The starting design is an 86-residue minibinder that rests its third, fourth and fifth helices against a bacterial thioredoxin-dependent peroxiredoxin. All structures and outcomes here come from computer prediction, so real binding may differ.

Target: MSDNNGTQVGARAPDFTLKDGQGAEWRLSDGRGKVTVLLFYPGDETPVCTRQMCSVRDRWGDYSELGAEVVGISTDTVESHRQFAEHHGLPLRLLADVGGRVSKTYNATSWLPNRSARAVFVIDAQGIIRYRKVQPLSLFRPKDEEIIAAIRAAQGDA

Starting binder: SNRLKRYARRLGGGLDKEMKRLLDDLVDALEDGDYDRASDIQNEMMKKAKDRRKAARVILRVLERYMKENGIEEDDHFLEMKKYYL

The two are predicted to dock like this:
């Protein structure tokens, strides 16, 4: 059985536009030509999500050196994202999926109302999903090393 | 092991036939460490469930047991789901 929602490895990542914590629009398809990492998470300022984003922050040099665009996505508001990023010095864009439409498209929804699941997608320079982990009820998150390896694989040493 | 599957079948006794099959498949995926497949099965169960709350309770108890048996820590989001559904 495969996940027939159109977000399996090998599928073209569904396009979308969301506002970041500064209110600027960010569109997935504008990122063609480089690898994009989507980090879906259940909510701002929760302990696990904070540790996850702080880990990305602490490894930001590694992500930046690879030339990957790394963004976080939750159903929190633009303002919540602004505050979360400011509170913890987060360097990545946090995208406001208010209402959860993008999370639903990616089959990355939590069972709690209006929350995203914890999920990681790595999308190559041509817009194809090369890595997908959707956590069943937050069992654990992929470590930065696994995500970095997936970025390198998605680049295909191109 | 057989222990998790027997536990799941006991909890899932009130589920319909398709849901019981998905629950068995979920246990198989968990025991294989195939968490992508486990996630897909969980989402399918929740999508197809006639009683969403009942399905969630069964799945959460199975995951709780699985994590305990395998030394996996429950994170805050899982604990919040348990409070919401259990």
């Amino acid at each position: 059985m495969s996940d027939n929602n159109g977000t399996q490895v090998g599928a073209r990542a569904p396009d979308f536009t969301l506002k970041d914590g500064q209110g600027a629009e960010w569109r997935l398809s504008d990122g063609r030509g480089k690898v994009t990492v989507l980090l879906f998470y259940p909510g701002d300022e929760t302990p696990v999500c904070t540790r996850q984003m702080c880990s990305v922050r602490d490894r930001w040099g590694d992500y930046s050196e690879l030339g990957a665009e790394v963004v976080g996505i939750s159903t929190d508001t633009v303002e919540s994202h602004r505050q979360f990023a400011e509170h913890h010095g987060l360097p990545l864009r946090l995208l406001a999926d208010v209402g959860g439409r993008v999370s639903k498209t990616y089959n990355a929804t939590s069972w709690l109302p209006n929350r995203s699941a914890r999920a990681v997608f790595v999308i190559d320079a041509q817009g194809i999903i090369r890595y997908r982990k959707v956590q069943p009820l937050s069992l654990f998150r992929p470590k930065d090393e696994e995500i970095i390896a997936a970025i390198r694989a998605a680049q295909g040493d191109a | 092991s057989n222990r998790l599957k027997r536990y799941a079948r006991r909890l899932g006794g009130g589920l319909d036939k398709e849901m019981k099959r998905l629950l068995d498949d979920l246990v198989d995926a968990l025991e294989d460490g195939d968490y992508d497949r486990a996630s897909d099965i969980q989402n399918e169960m929740m999508k197809k469930a006639k009683d969403r709350r009942k399905a969630a309770r069964v799945i959460l108890r199975v995951l709780e047991r699985y994590m305990k048996e395998n030394g996996i820590e429950e994170d805050d989001h899982f604990l919040e789901m348990k409070k919401y559904y259990l």

Binder residues Q42, M46, A56, I59, M81 and Y85 gather around the target's W111. A second hydrophobic patch, the target's L137, L139 and F140, meets the binder's L60, L63, M67 and Y35. Salt bridges join binder D36, D75 and E80 to target K133, R118 and R115, respectively.

Each step mutates the template, the best binder so far, and is compared with it.

## Step 1: D75T

D75, in a binder loop, touches target V48 and pairs with R118. With D75T, the binder is predicted to bind more loosely, so the template stays.

T75 touches target V48 and L139 but loses the salt bridge, and binder H77 loses its hydrogen bond to target S138. A small threonine may offer too little in exchange.

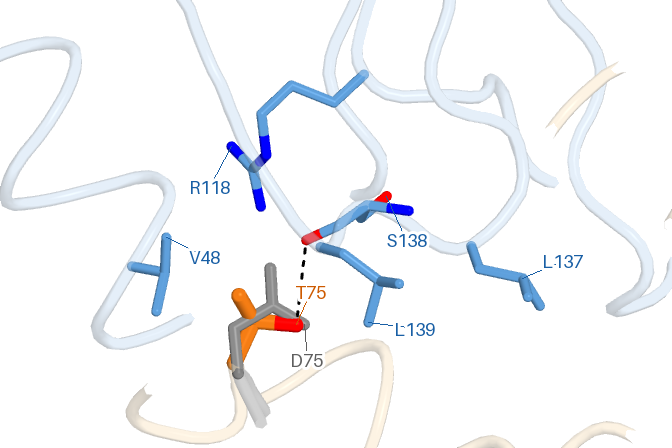
D75T near target V48, R118 and L139, with the old side chain gray, the new one orange and target residues blue. Dashes in these pictures mark polar contacts in a single prediction; only those that persist from model to model count as bonds in the text.

## Step 2: I59V, D75F, F78L

I59 lies against target W111, D75 pairs with R118, and F78 grazes L137. Given these mutations, predicted binding stays level, and none is kept.

V59 still meets W111, L78 has no stable contact, and F75 lies on target L137 and L139. The larger hydrophobic ring may offset the lost salt bridge, though the three effects cannot be separated.

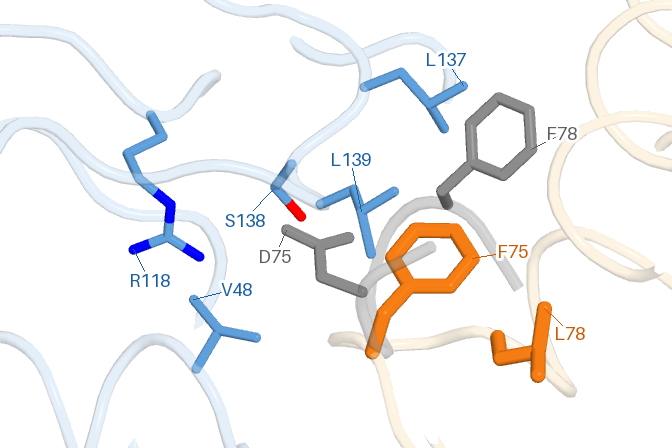
D75F and F78L with target V48, R118, L137 and L139.

## Step 3: L63K, M81L, Y85R

L63 contacts target L137, M81 spans W111, L112 and L137, and Y85 rests on W111 and hydrogen-bonds to its backbone. Together, the mutations are predicted to weaken binding greatly and are discarded.

No reliable bound arrangement emerges. Putting two charges into hydrophobic contacts is a plausible cause, but no single mutation can be blamed.

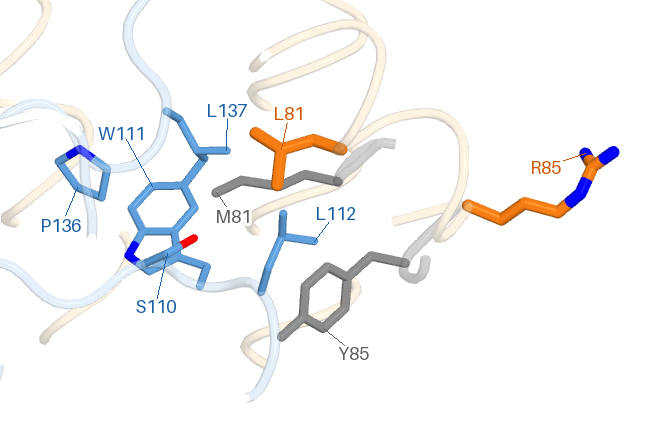
M81L and Y85R beside target W111, L112 and L137.

## Step 4: A56I

A56, in helix 4, touches target W111. A56I yields a binder expected to grip about as firmly, so the template stands.

I56 meets the same tryptophan, suggesting that extra bulk fits here but adds little alone.

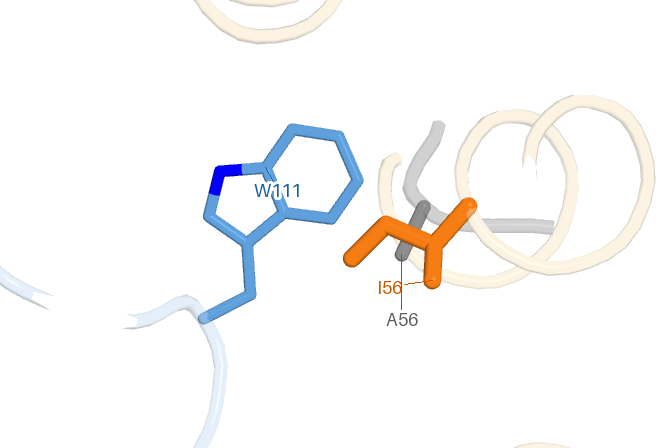
A56I beside target W111.

## Step 5: D40E, I41E, I72E

D40 brushes target R132, I72 brushes L139, and I41 has no lasting contact. The sequence containing all three glutamates is modelled to bind about as tightly and is set aside.

None holds a contact with the target, which probably explains why the added charge is tolerated.

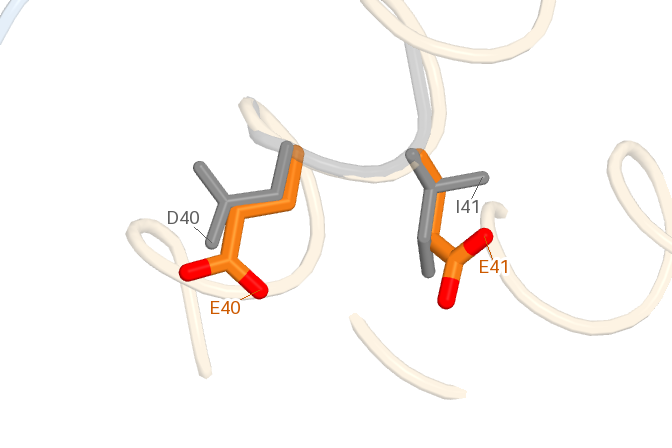
D40E and I41E, with the old binder overlaid on the new pose and no target residue close enough to draw.

## Step 6: Q42V

Q42, in helix 3, leans on target W111. The computed verdict on Q42V is neutral, and the template is unchanged.

V42 touches target W111 and L137. Glutamine's polar end seems dispensable, but a short hydrophobic replacement brings no clear benefit.

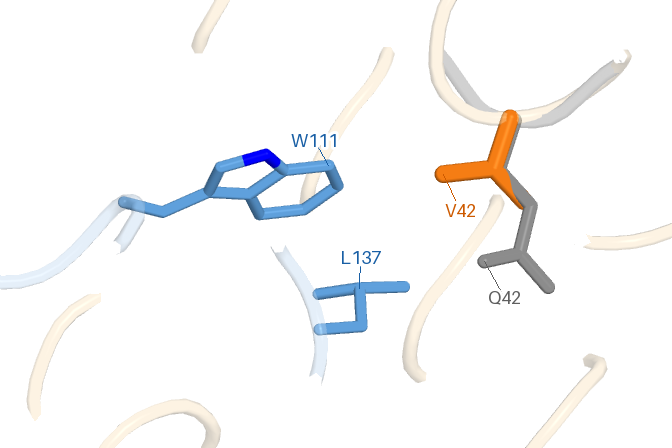
Q42V with target W111 and L137, the old binder overlaid on the new pose.

## Step 7: S39L, M81A

S39 hydrogen-bonds to the backbone of target V134, while M81 spans W111, L112 and L137. This double mutant is predicted to bind more loosely and is dropped.

L39 touches target Q135 but forfeits the hydrogen bond, and A81 reaches only L112. Binder Q42 and L63 also slip off W111 and L137, respectively. Thinner hydrophobic packing is a likely cost, though either mutation could contribute.

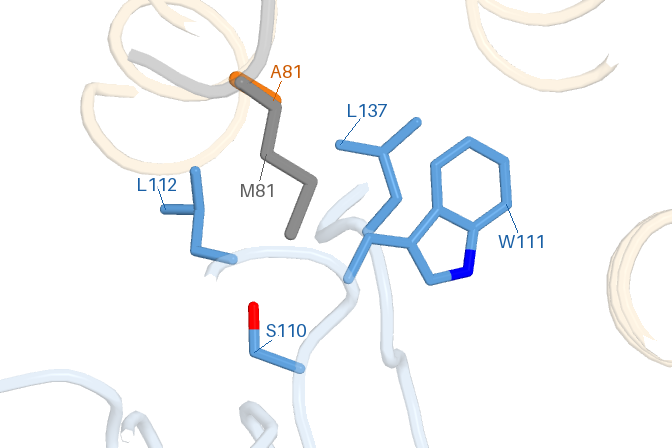
M81A with target W111, L112 and L137.

## Step 8: Q42M, A56I, D76E

Q42 and A56 flank target W111, and D76, in helix 5, touches P47. With these three mutations, predicted binding rises, and all enter the template.

M42 keeps W111 and adds target P136, while I56 and E76 retain their predecessors' partners. Methionine's flexible, nonpolar chain may fill this space well. A56I was neutral alone, which points toward the other two or the combination.

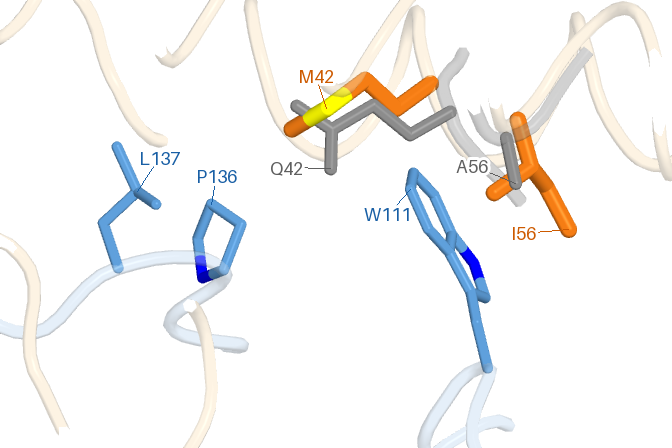
Q42M and A56I with target W111, P136 and L137.

## Step 9: K20R

K20, in helix 2, makes no lasting target contact. K20R is predicted to leave binding essentially unchanged and is not kept.

R20 has no partner either, and it preserves the positive charge.

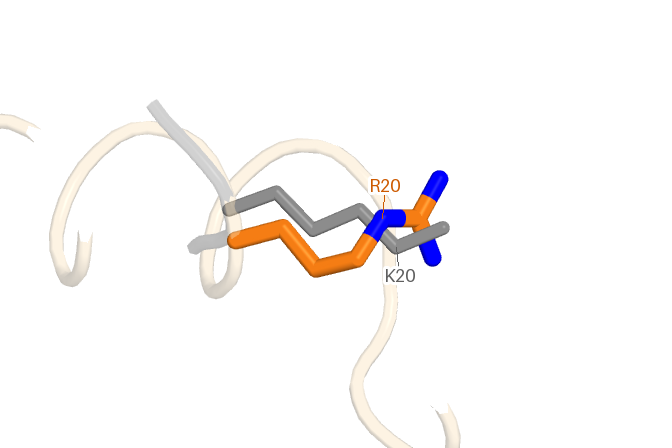
K20R, with no target residue near enough to show.

## Step 10: M42F

M42 sits against target W111 and P136. M42F yields a binder expected to grip less firmly, so methionine stays.

F42 trades P136 for target L137, which binder F78 stops touching. Although binder D75 gains a salt bridge to target R118, the rigid ring may fit less well than methionine or the smaller valine.

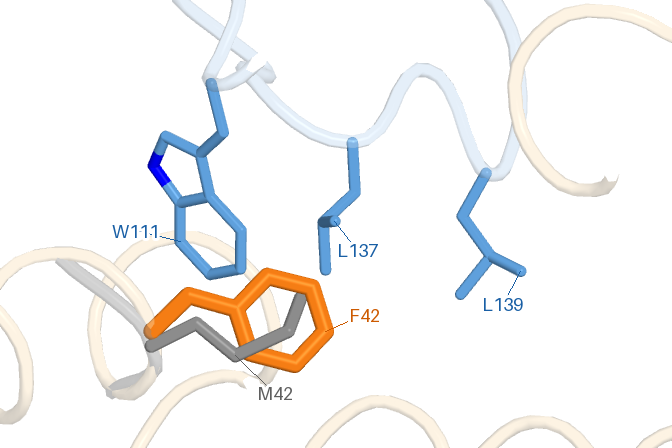
M42F with target W111, L137 and L139, the old binder overlaid on the new pose.

## Step 11: K20R, Y66W

Neither K20 nor Y66, in helix 4, holds a contact with the target. The sequence containing both mutations is modelled to bind more tightly and becomes the template.

R20 still has no partner, but W66 lies against target L139 and F140. Since K20R alone was neutral, the gain probably comes from the larger ring covering these hydrophobic side chains.

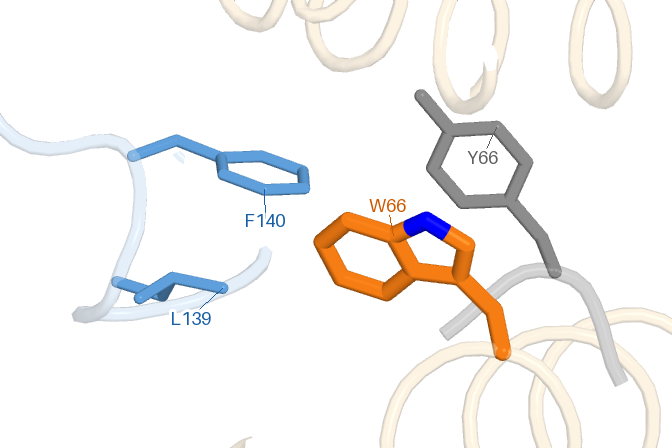
Y66W beside target L139 and F140.

## Step 12: H77F

H77, in helix 5, touches target P42 and hydrogen-bonds to S110. The computed verdict on H77F is a loss, and it is rejected.

F77 contacts target P42, S110, L112, R115 and S138, but cannot make the hydrogen bond. A nonpolar ring may be a poor match for these partly polar surroundings, however much it touches.

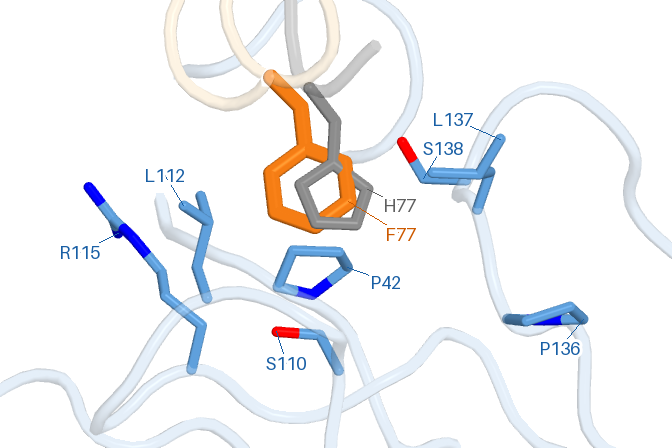
H77F among target P42, S110, L112, R115 and S138.

## Step 13: E80D

E80 rests on target L112 and pairs with R115. With E80D, the binder is predicted to bind much like the template, which is retained.

The shorter D80 loses L112 but keeps the salt bridge, suggesting that charge matters more than length here.

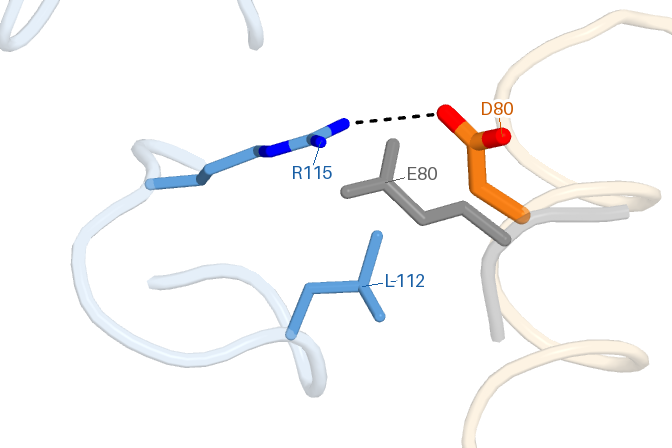
E80D with target L112 and R115.

## Step 14: H77E

The template's H77 still touches target P42 and hydrogen-bonds to S110. Given H77E, predicted binding rises, and the mutation is carried forward.

E77 only grazes target P42, R118 and S138, while binder E76 gains contact with target V48. These contacts do not readily explain the gain. A negative charge near R118 may help, which phenylalanine could not supply, but no salt bridge appears.

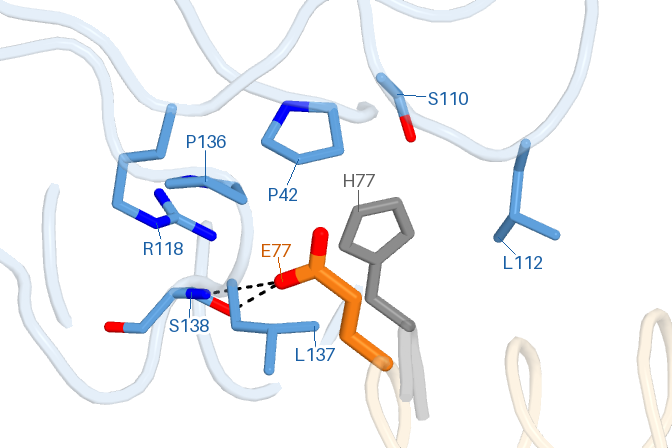
H77E near target P42, S110, R118 and S138.

## Step 15: A38S, S39A, L79I

A38 brushes target F140, S39 now only skims V134, Q135, P136 and F140, and L79 has no stable contact. The trio is predicted to leave binding about the same and is not adopted.

S38 and I79 hold no contacts, and A39 still skims V134 through P136. There was probably little to lose.

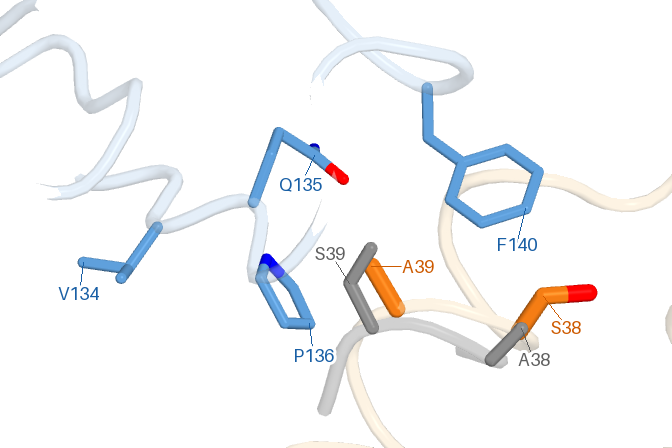
S39A and A38S with target V134, Q135, P136 and F140.

## Step 16: A38S

A38, in helix 3, lies just within reach of target F140. A38S alone yields a binder expected to grip about as firmly, so alanine stays.

S38 sits against F140, but a small polar group probably gains little from an aromatic ring.

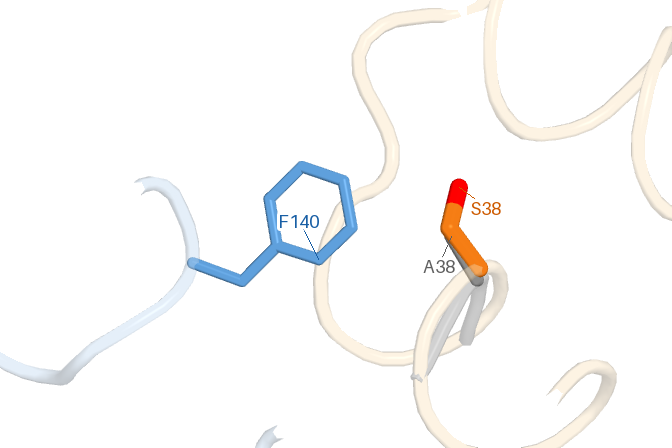
A38S beside target F140.

## The resulting design

The best design is the template from step 14, carrying K20R, Q42M, A56I, Y66W, D76E and H77E. Its interface is modelled with confidence, and its predicted binding is far stronger than the starting binder's.

Final binder: SNRLKRYARRLGGGLDKEMRRLLDDLVDALEDGDYDRASDIMNEMMKKAKDRRKAIRVILRVLERWMKENGIEEDEEFLEMKKYYL

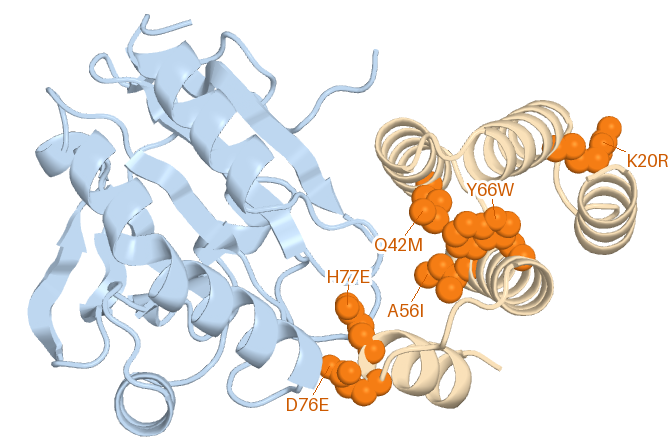
The final complex, with the target pale blue, the binder pale orange and side chains that differ from the start as orange spheres.

The predictions favor hydrophobic cover for two target patches. Target W111 and L112 are enclosed by binder M42, M46, I56, I59, L60, M81, Y84 and Y85, with flexible methionine preferred to phenylalanine at 42. Target L137, L139 and F140 meet binder Y35, L63, I72, F78 and a large aromatic at 66.

Around these patches, the predictions favor acidic binder residues: D36 facing target K133, either acid at 80 facing R115, aspartate over threonine at 75, and glutamate at 77 near R118. Binder N43 and Y85 add hydrogen bonds to the target's backbone.

The changes to avoid are phenylalanine at binder position 77 and, judging from combined mutations, charges at 63 and 85 or alanine at 81 alongside leucine at 39. Swaps at positions with little target contact are predicted to matter little unless the new side chain, like W66, reaches a surface that suits it.